# Substitutions at a nanobody interface with a bacterial WGR domain-containing protein

## The target and the starting design

The target is a bacterial WGR domain-containing protein; WGR domains take their name from a conserved Trp-Gly-Arg motif. The sequence modelled here may be a single domain of it.

Target sequence: MRMWMVPPETMCRQHLLGEHVELHMFVGTIKKGRGIDGFLEQRILEPFAIEQRHEALVAEMTRRGYNHKSPLYSPALPLKLKQVTVDAKASLTKLLRRCPECSALHSKIEKQ

The binder is a nanobody of 112 residues, numbered sequentially along the chain shown.

Starting design: EVQLVESGGGLVQAGGSLRLSCVASGITIEDSALAWYRQPPGNERDWVATIFEDLIFYADSVKGRFTVSRDNAKNTLYLQMNSLEPEDTATYYCWDIFNEIWGQGTLVTVSS

The two are predicted to dock like this:
């Protein structure tokens, strides 16, 4: 479970749809009042970016013709969490190293 | 009304296997994002696995031992648990991610 925060067009179908579902799981975790400190410490959750990230993922899903049926509304968050960010550069490096499909998509985008 | 009912829990020896079921009503599991969670005694609920369309994701602690599947005709989600260990002892829940509906849980106890 993580937020990648990389450009959605770089992500293969599995990672794109996976992050979309995982945003809903993060919101559900927060609404239940369950601990998120592990995700914050690993820098894999950016709480104040959840809704904007969801919109970005949905826009790319729509462009690809994937069906989207699930709006997302984030709960109120403590303002101290606004400073918690995901390192998008490090996330991209990890994604491209671990996923051949994402690497191929990234290469196509760079040649445009 | 959306309902999820887990079953198949019980007492099993370490190294054994169990299959859990989650019967859904009010939704079509083929079109749903569903997850398995577990709550060890005295601990928070931990993510186990997620299924959405043809995508299945597992927690590192269960990869290679647990398998998620579904039977769309019976509207049922399964968790096949092999090579069970005492640390797998928990109440197991299924969760409808988009509708935010939890089942009541089924207890799995793994003895050493």
């Amino acid at each position: 479970m993580r937020m990648w925060m990389v450009p959605p067009e770089t992500m293969c179908r599995q990672h794109l749809l996976g992050e979309h579902v995982e945003l809903h799981m993060f919101v559900g975790t927060i609404k239940k009042g369950r601990g998120i400190d592990g995700f914050l410490e690993q820098r894999i959750l950016e709480p104040f970016a959840i809704e904007q990230r969801h919109e970005a993922l949905v826009a790319e899903m729509t462009r690809r013709g994937y069906n989207h049926k699930s709006p997302l509304y984030s709960p109120a968050l403590p303002l101290k969490l606004k400073q918690v960010t995901v390192d998008a550069k490090a996330s991209l490096t990890k994604l491209l190293r671990r996923c051949p499909e994402c690497s191929a998509l990234h290469s196509k985008i760079e040649k445009q | 009304e959306v309902q999820l009912v887990e079953s198949g829990g019980g007492l099993v020896q370490a190294g054994g296997s169990l299959r859990l079921s989650c019967v859904a009503s009010g939704i079509t599991i083929e079109d749903s994002a569903l997850a398995w969670y577990r709550q060890p005694p005295g601990n928070e609920r931990d993510w186990v696995a997620t299924i959405f369309e043809d995508l299945i994701f597992y927690a590192d602690s269960v990869k290679g031992r647990f398998t998620v599947s579904r039977d769309n005709a019976k509207n049922t989600l399964y968790l096949q648990m092999n090579s069970l260990e005492p640390e797998d002892t928990a109440t197991y829940y299924c969760w409808d991610i988009f509708n935010e509906i939890w089942g009541q849980g089924t207890l799995v106890t793994v003895s050493s």

The structures are computed models, and every effect on binding reported here rests on a calculated interface score, not on a measurement.

The nanobody sits mainly on helical residues of the target, from Arg13 to Lys32. The middle of this surface is largely nonpolar (Leu17, Val21, Met25), while its edges are basic (Arg13, Lys31, Lys32, Arg34). In CDR2, the binder's Phe52 lies against Val21, Leu55 against Gln14 and Leu17, and Phe57 against Gln14 and Gly18, while Glu53 and Asp54 form salt bridges with Arg13. In CDR3, Trp95, Ile97 and Phe98 cover the stretch from His20 to Gly28, and Glu100 pairs with Lys31. Framework residues Tyr37 and Trp47 rest on Met25, Arg45 lies along Arg34, and Trp102 meets Lys32.

Each round below makes one or two substitutions in the template, the best design so far.

## Round 1: E53M and E100W

This round replaces two acids. In the template, Glu53 in CDR2 bridges to Arg13 of the target, and Glu100 in CDR3 bridges to Lys31. The double variant is expected to be a much weaker binder, so the template stays as it is. Met53 makes only glancing contact with Arg13, Leu17 and His68. Trp100 does find surface to cover, on Val27, Gly28 and Lys31, but the binder's Phe98 loses its contact with Val21. A likely reason is that neither new side chain carries the negative charge that answered the target's basic residues; the pair does not show which loss matters more.

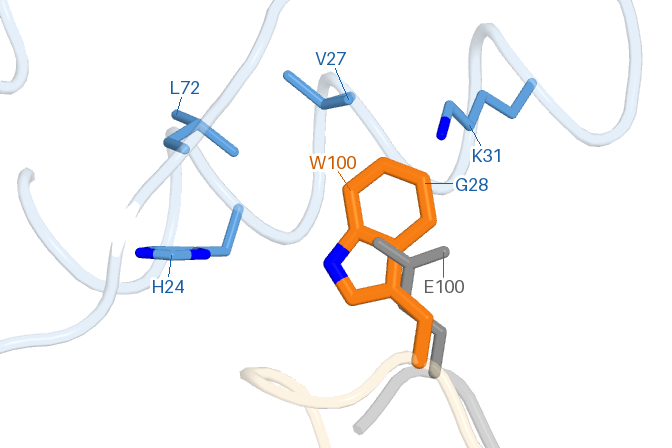
Close-up of E100W, with the old side chain in gray, the new one in orange and target residues His24, Val27, Gly28, Lys31 and Leu72 in blue. Each close-up shows one of several predicted models, with close polar atoms joined by dashes; the text counts only contacts that most of the models share.

## Round 2: F52D

Phe52, in CDR2, packs against Val21 near the middle of the helical surface. F52D exchanges this aromatic ring for a short, charged side chain. The variant is far inferior by the score, and the template is retained. The model does not place Asp52 reliably, so no new contacts can be read from it. The probable cause is polarity: a carboxylate is poorly suited to a nonpolar neighbor such as Val21.

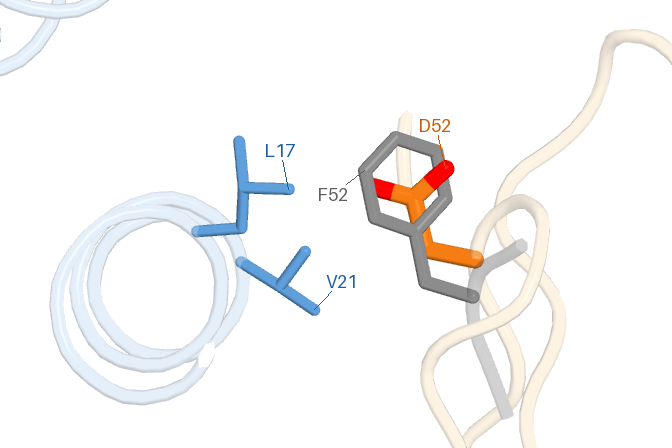
Close-up of F52D beside target residues Leu17 and Val21.

## Round 3: L55F and E100S

Leu55, in CDR2, packs on Gln14 and Leu17 of the target, while Glu100 holds its salt bridge with Lys31. L55F enlarges the first side chain, and E100S removes the charge of the second. Together they are predicted to diminish binding severely, and the template does not change. Neither new residue has a dependable modelled position. Serine cannot replace the lost charge, which may contribute, but this pair alone cannot divide the blame.

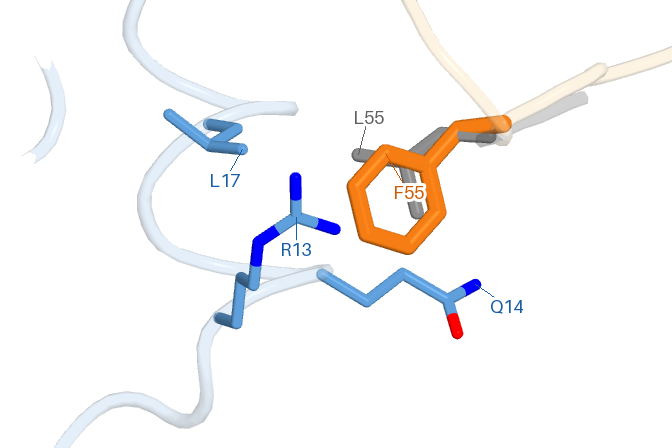
Close-up of L55F beside target residues Arg13, Gln14 and Leu17.

## Round 4: E100R

E100R acts on the CDR3 acid alone, turning the partner of Lys31 from negative to positive. By the score the variant is far inferior to the template, which is kept. The placement of Arg100 is too uncertain to interpret in detail. Charge offers the simplest inference: arginine would repel Lys31 where glutamate attracts it.

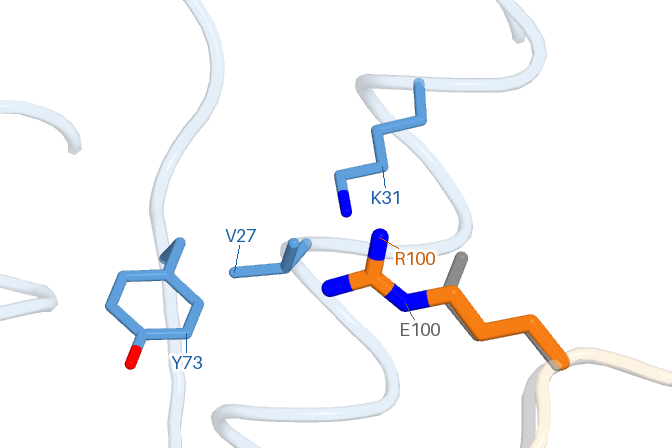
Close-up of E100R, laid onto the earlier design's pose, with target residues Val27, Lys31 and Tyr73.

## Round 5: L55M

L55M is a conservative exchange in CDR2, replacing one nonpolar side chain with another of similar size. The leucine it removes packs on Gln14 and Leu17. Even so, the variant is expected to be a much weaker binder, and the template stands. Met55 has no trustworthy position in the model. Since methionine is also nonpolar, the result suggests that hydrophobic character alone is not enough here, and that leucine's compact, branched shape may matter.

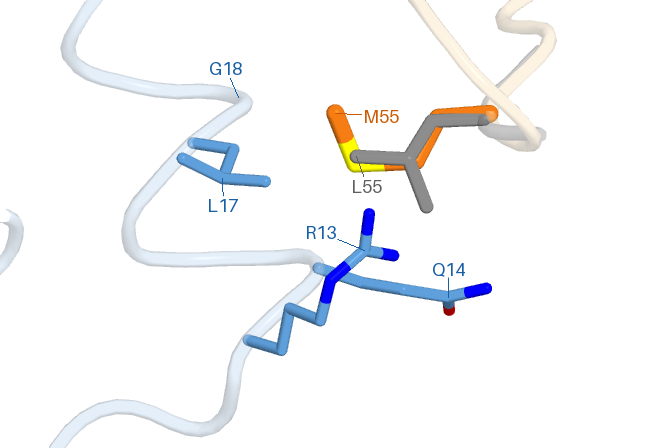
Close-up of L55M beside target residues Arg13, Gln14, Leu17 and Gly18.

## Round 6: F57I

Phe57 lies toward the end of CDR2, where its ring covers Gln14 and Gly18. F57I keeps the position nonpolar but removes the ring. The variant is predicted to diminish binding, though less drastically than a collapse of the interface would, and the template remains in place. Ile57 has only slight contact with Glu22, and the framework residue Glu44 loses its hydrogen bond to the backbone of Gly35. The smaller side chain probably covers too little of the surface that the flat ring reached.

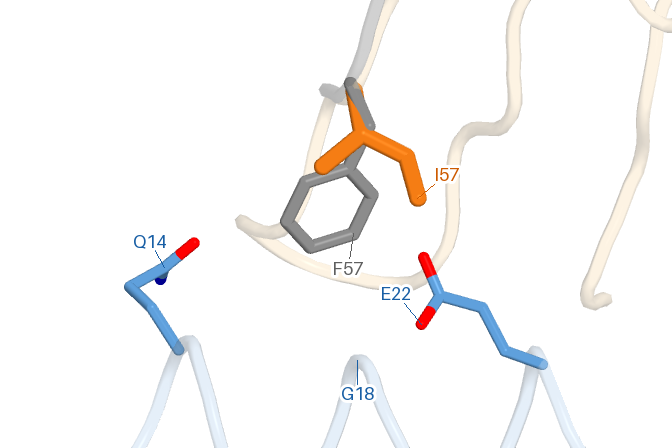
Close-up of F57I beside target residues Gln14, Gly18 and Glu22.

## Round 7: L55F

L55F returns here without a partner, again replacing the leucine that packs on Gln14 and Leu17. On its own it is far inferior by the score, so the template is unchanged. The model again gives no reliable position for Phe55. This isolates the substitution as harmful in this template, whatever E100S adds in Round 3. The bulkier ring may not fit where leucine does.

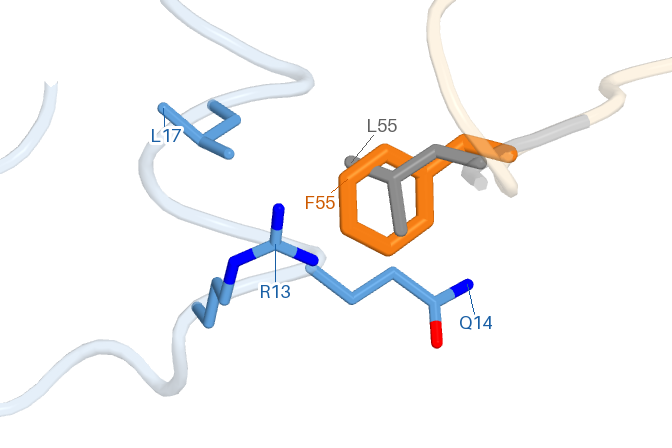
Close-up of L55F, made alone, beside target residues Arg13, Gln14 and Leu17.

## Round 8: W95I and F98N

Both substitutions fall in CDR3. Trp95 packs on Met25 and Gly28, while Phe98 packs on His20, Val21, His24 and Ser70. The double variant is on a par with the template by the score and does not replace it. The binder settles into a different pose, in which Ile95 has no lasting contact with the target. The side chain of Asn98 hydrogen-bonds to the backbone of Met1, and its own backbone bonds to the target's Arg98. These polar contacts may offset the lost aromatic packing, but the changed pose prevents a residue-by-residue account.

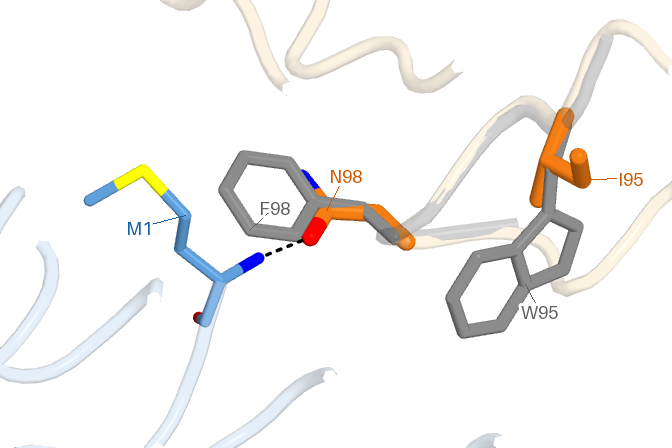
Close-up of W95I and F98N, with the old binder laid onto the new pose and target residue Met1 drawn.

## Round 9: T50V and F98R

Thr50, at the start of CDR2, only grazes Val21 and Met25, whereas Phe98 is a broad CDR3 contact. T50V makes the first nonpolar, and F98R gives the second a positive charge. The pair is predicted to weaken binding greatly, and the template is kept. Neither replacement is placed with confidence. Arginine's charge is a plausible burden among the nonpolar and histidine neighbors of Phe98, but T50V is not tested separately.

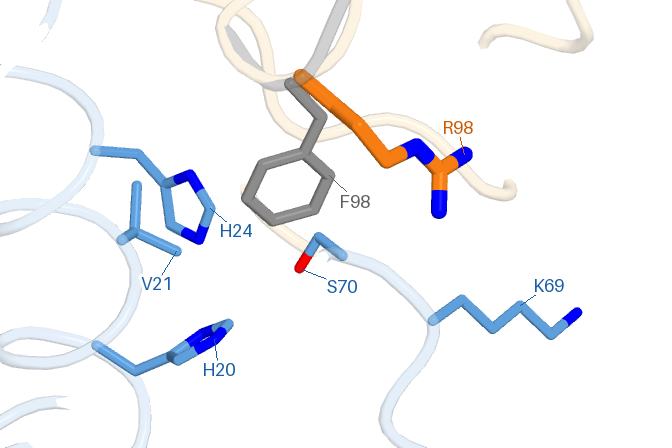
Close-up of F98R, laid onto the earlier design's pose, with target residues His20, Val21, His24, Lys69 and Ser70.

## Round 10: E30R and F52Y

Glu30, in CDR1, has no steady contact with the target; Phe52 packs on Val21. E30R reverses a charge, while F52Y keeps the ring and adds a hydroxyl group. The pair is expected to be a stronger binder and becomes the template. Arg30 still makes no steady contact. Tyr52 packs on both Leu17 and Val21 and hydrogen-bonds to His20, and the binder's Thr50 now packs on Val21. Tyrosine plausibly suits this spot because it joins an aromatic face to a polar group, although the share owed to E30R remains unknown.

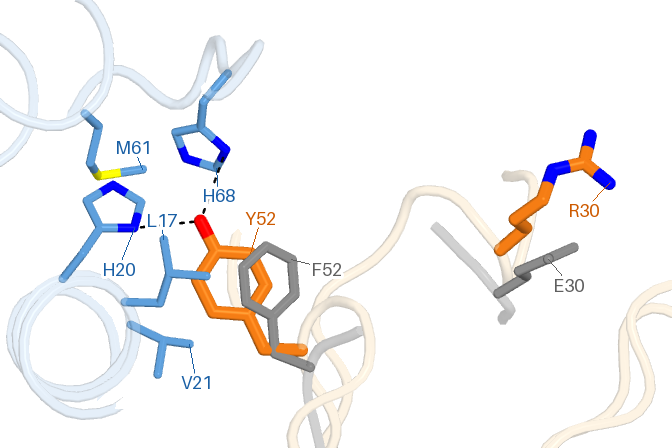
Close-up of E30R and F52Y, with target residues Leu17, His20, Val21, Met61 and His68.

## Round 11: Y52K

Y52K replaces the new tyrosine, which touches Leu17, Val21 and His20, with a long, positively charged side chain. The variant is far inferior by the score, and the template holds. Lys52 still packs on Val21, but the contacts with Leu17 and His20 disappear. Thr50 also loses its packing on Val21, while Arg45 gains packing on Arg34. Lysine has no aromatic ring, and its charge is a poor match for the nonpolar part of this site.

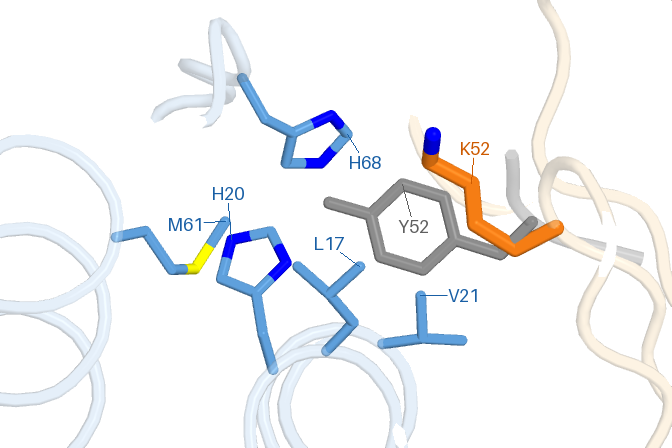
Close-up of Y52K beside target residues Leu17, His20, Val21, Met61 and His68.

## Round 12: I97G

Ile97 sits in the middle of CDR3 and packs on Val21, His24 and Met25. I97G removes its side chain entirely. Binding is predicted to fall sharply, and the template stays. The modelled position of Gly97 is not dependable. Glycine has no side chain with which to fill the space beside these residues, which probably accounts for much of the loss.

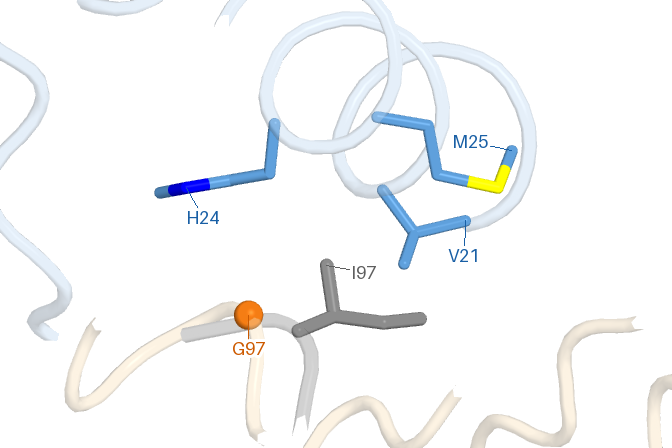
Close-up of I97G beside target residues Val21, His24 and Met25.

## Round 13: S32T

Ser32 belongs to CDR1 and has no steady contact with the target. S32T adds a methyl group while keeping the hydroxyl. The variant is superior by the score and becomes the template. Thr32 does not make steady contact either, so the interface contacts do not explain the gain.

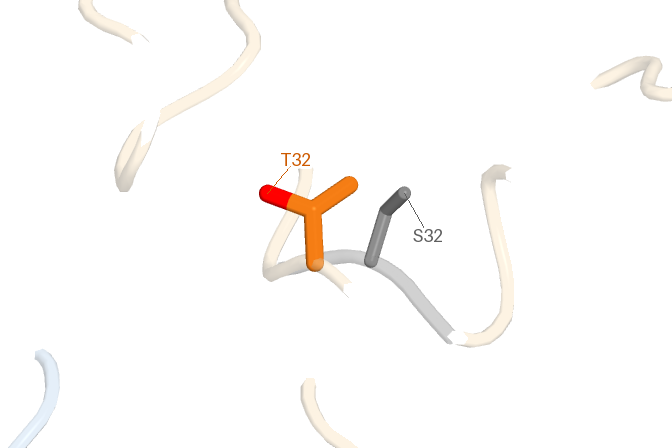
Close-up of S32T, where no target residue is close enough to be drawn.

## Round 14: T50I and F57N

In the current template, Thr50 packs on Val21 and Phe57 on Gln14 and Gly18. T50I enlarges a nonpolar contact; F57N exchanges an aromatic ring for a small polar group. The pair is expected to be a weaker binder, and the template is not replaced. Ile50 covers both Val21 and Met25, and Asp54 gains packing on Arg13 and a hydrogen bond to Gln14. Asn57, however, only brushes Glu22. The lost ring at position 57 may outweigh the gains, though the two substitutions are not separated.

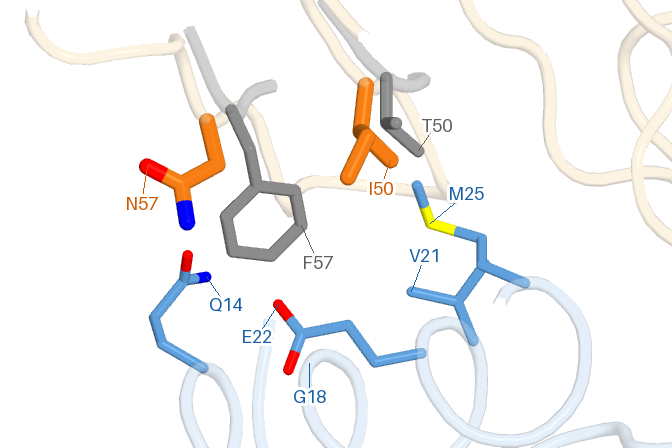
Close-up of T50I and F57N, with target residues Gln14, Gly18, Val21, Glu22 and Met25.

## Round 15: F98N

F98N appears here alone, removing the ring that packs on His20, Val21, His24 and Ser70. It is far inferior by the score, and the template is retained. The pose shifts again, and the side chain of Asn98 hydrogen-bonds to the backbone of Met1. That one polar contact probably does not repay the lost packing. The contrast with Round 8 has no clear explanation, because both the template and the residue at position 95 differ.

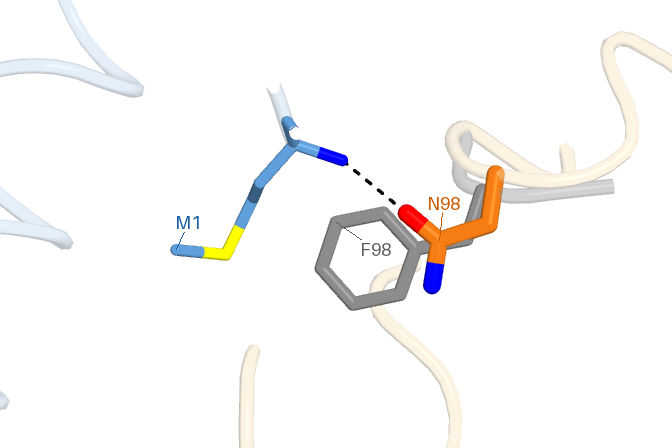
Close-up of F98N, with the old binder laid onto the new pose and target residue Met1 drawn.

## Round 16: E100D

E100D shortens the CDR3 acid that forms a salt bridge with Lys31, while keeping its negative charge. The variant is predicted to boost binding and becomes the template. Yet Asp100 has only marginal contact with Lys31, and the salt bridge is no longer seen. Retaining a negative charge near a basic surface may help, but the contacts do not show why the shorter acid scores better.

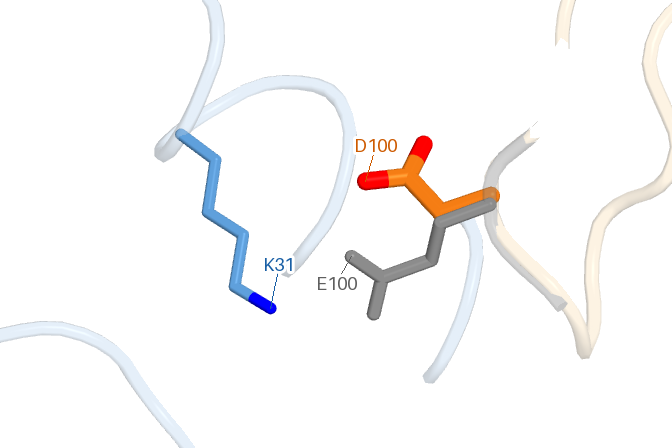
Close-up of E100D beside target residue Lys31.

## Round 17: T50D and D100V

Thr50 packs on Val21, and Asp100 lies at the edge of Lys31. T50D introduces a charge in CDR2, and D100V removes one from CDR3. Together they are expected to make a much weaker binder, so the template stays. Asp50 only skims Val21 and Met25, Val100 has slight contact with Gly28 and Lys32, and Tyr52 loses its hydrogen bond to His20. New packing of Ala33 and Phe98 on Val21 does not compensate. Both charge changes seem ill matched to their surroundings, but their effects cannot be separated.

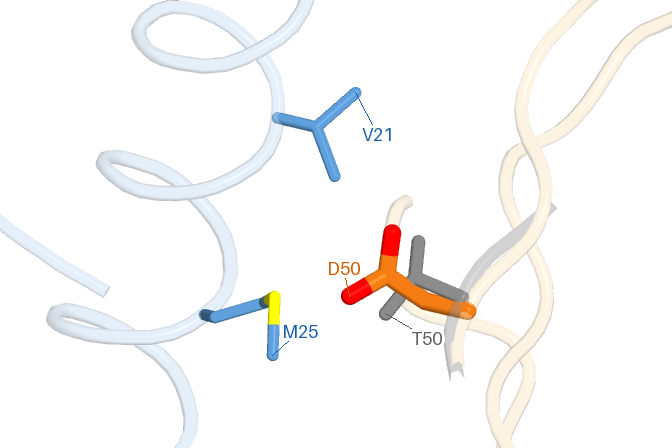
Close-up of T50D beside target residues Val21 and Met25.

## Round 18: D54Y and F98G

Asp54 forms a salt bridge with Arg13, and Phe98 packs on His20, His24 and Ser70. D54Y removes the charge, and F98G removes the aromatic side chain. The pair is far inferior by the score, and the template is unchanged. Neither new residue is placed reliably. The loss of a charge partner and of a broad ring could both contribute, in proportions this round cannot settle.

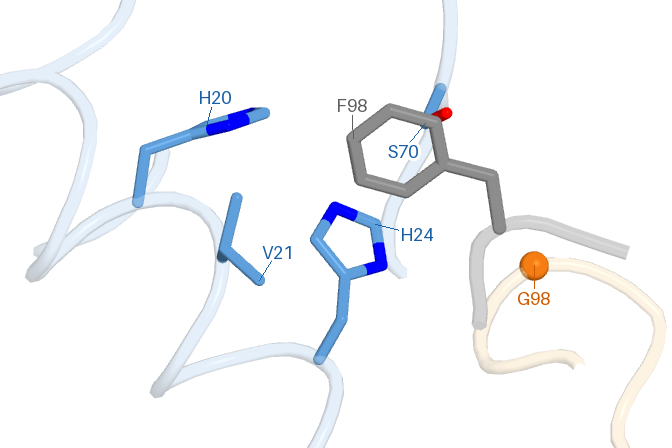
Close-up of F98G beside target residues His20, Val21, His24 and Ser70.

## The best design

The best design is the template set in Round 16. It differs from the starting design by E30R, S32T, F52Y and E100D, and is expected to be a much stronger binder than that design.

Final design: EVQLVESGGGLVQAGGSLRLSCVASGITIRDTALAWYRQPPGNERDWVATIYEDLIFYADSVKGRFTVSRDNAKNTLYLQMNSLEPEDTATYYCWDIFNDIWGQGTLVTVSS

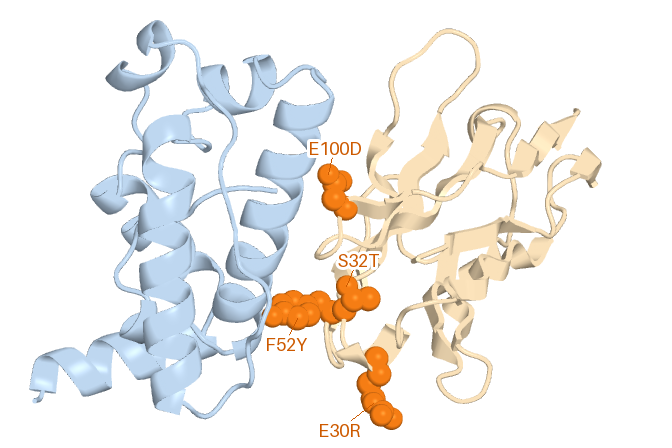
The whole final complex, with the target in pale blue, the binder in pale orange and the side chains that differ from the start as orange spheres.

## What this target wants from a binder

The predictions favor a nonpolar, largely aromatic center with acids facing the basic edges. At position 52 an aromatic side chain is preferred: tyrosine, introduced alongside E30R, reaches Leu17, Val21 and His20, whereas aspartate and lysine both score far worse. Position 55 favors leucine over phenylalanine or methionine, so shape appears to count as well as hydrophobicity. Position 57 favors phenylalanine; isoleucine alone is worse, as is asparagine paired with T50I.

In CDR3, Ile97 should keep its side chain beside Val21, His24 and Met25. Phe98 is also best kept, since asparagine alone is much worse, although the same change with W95I leaves the score level in an earlier template. Position 100 favors an acid, and aspartate over glutamate; arginine is strongly disfavored, while tryptophan, serine and valine fail only in combination with other changes.

Asp54 and its salt bridge with Arg13 are sensibly retained, though the evidence comes from a paired substitution. Thr50 is likewise tested only in pairs, so its own preference stays open. The gain from S32T shows that a residue without steady target contact can still matter to the score, for reasons the contacts do not reveal. Above all, the predictions advise against placing charge in the nonpolar center, positive charge opposite Lys31, or small side chains where broad packing is needed.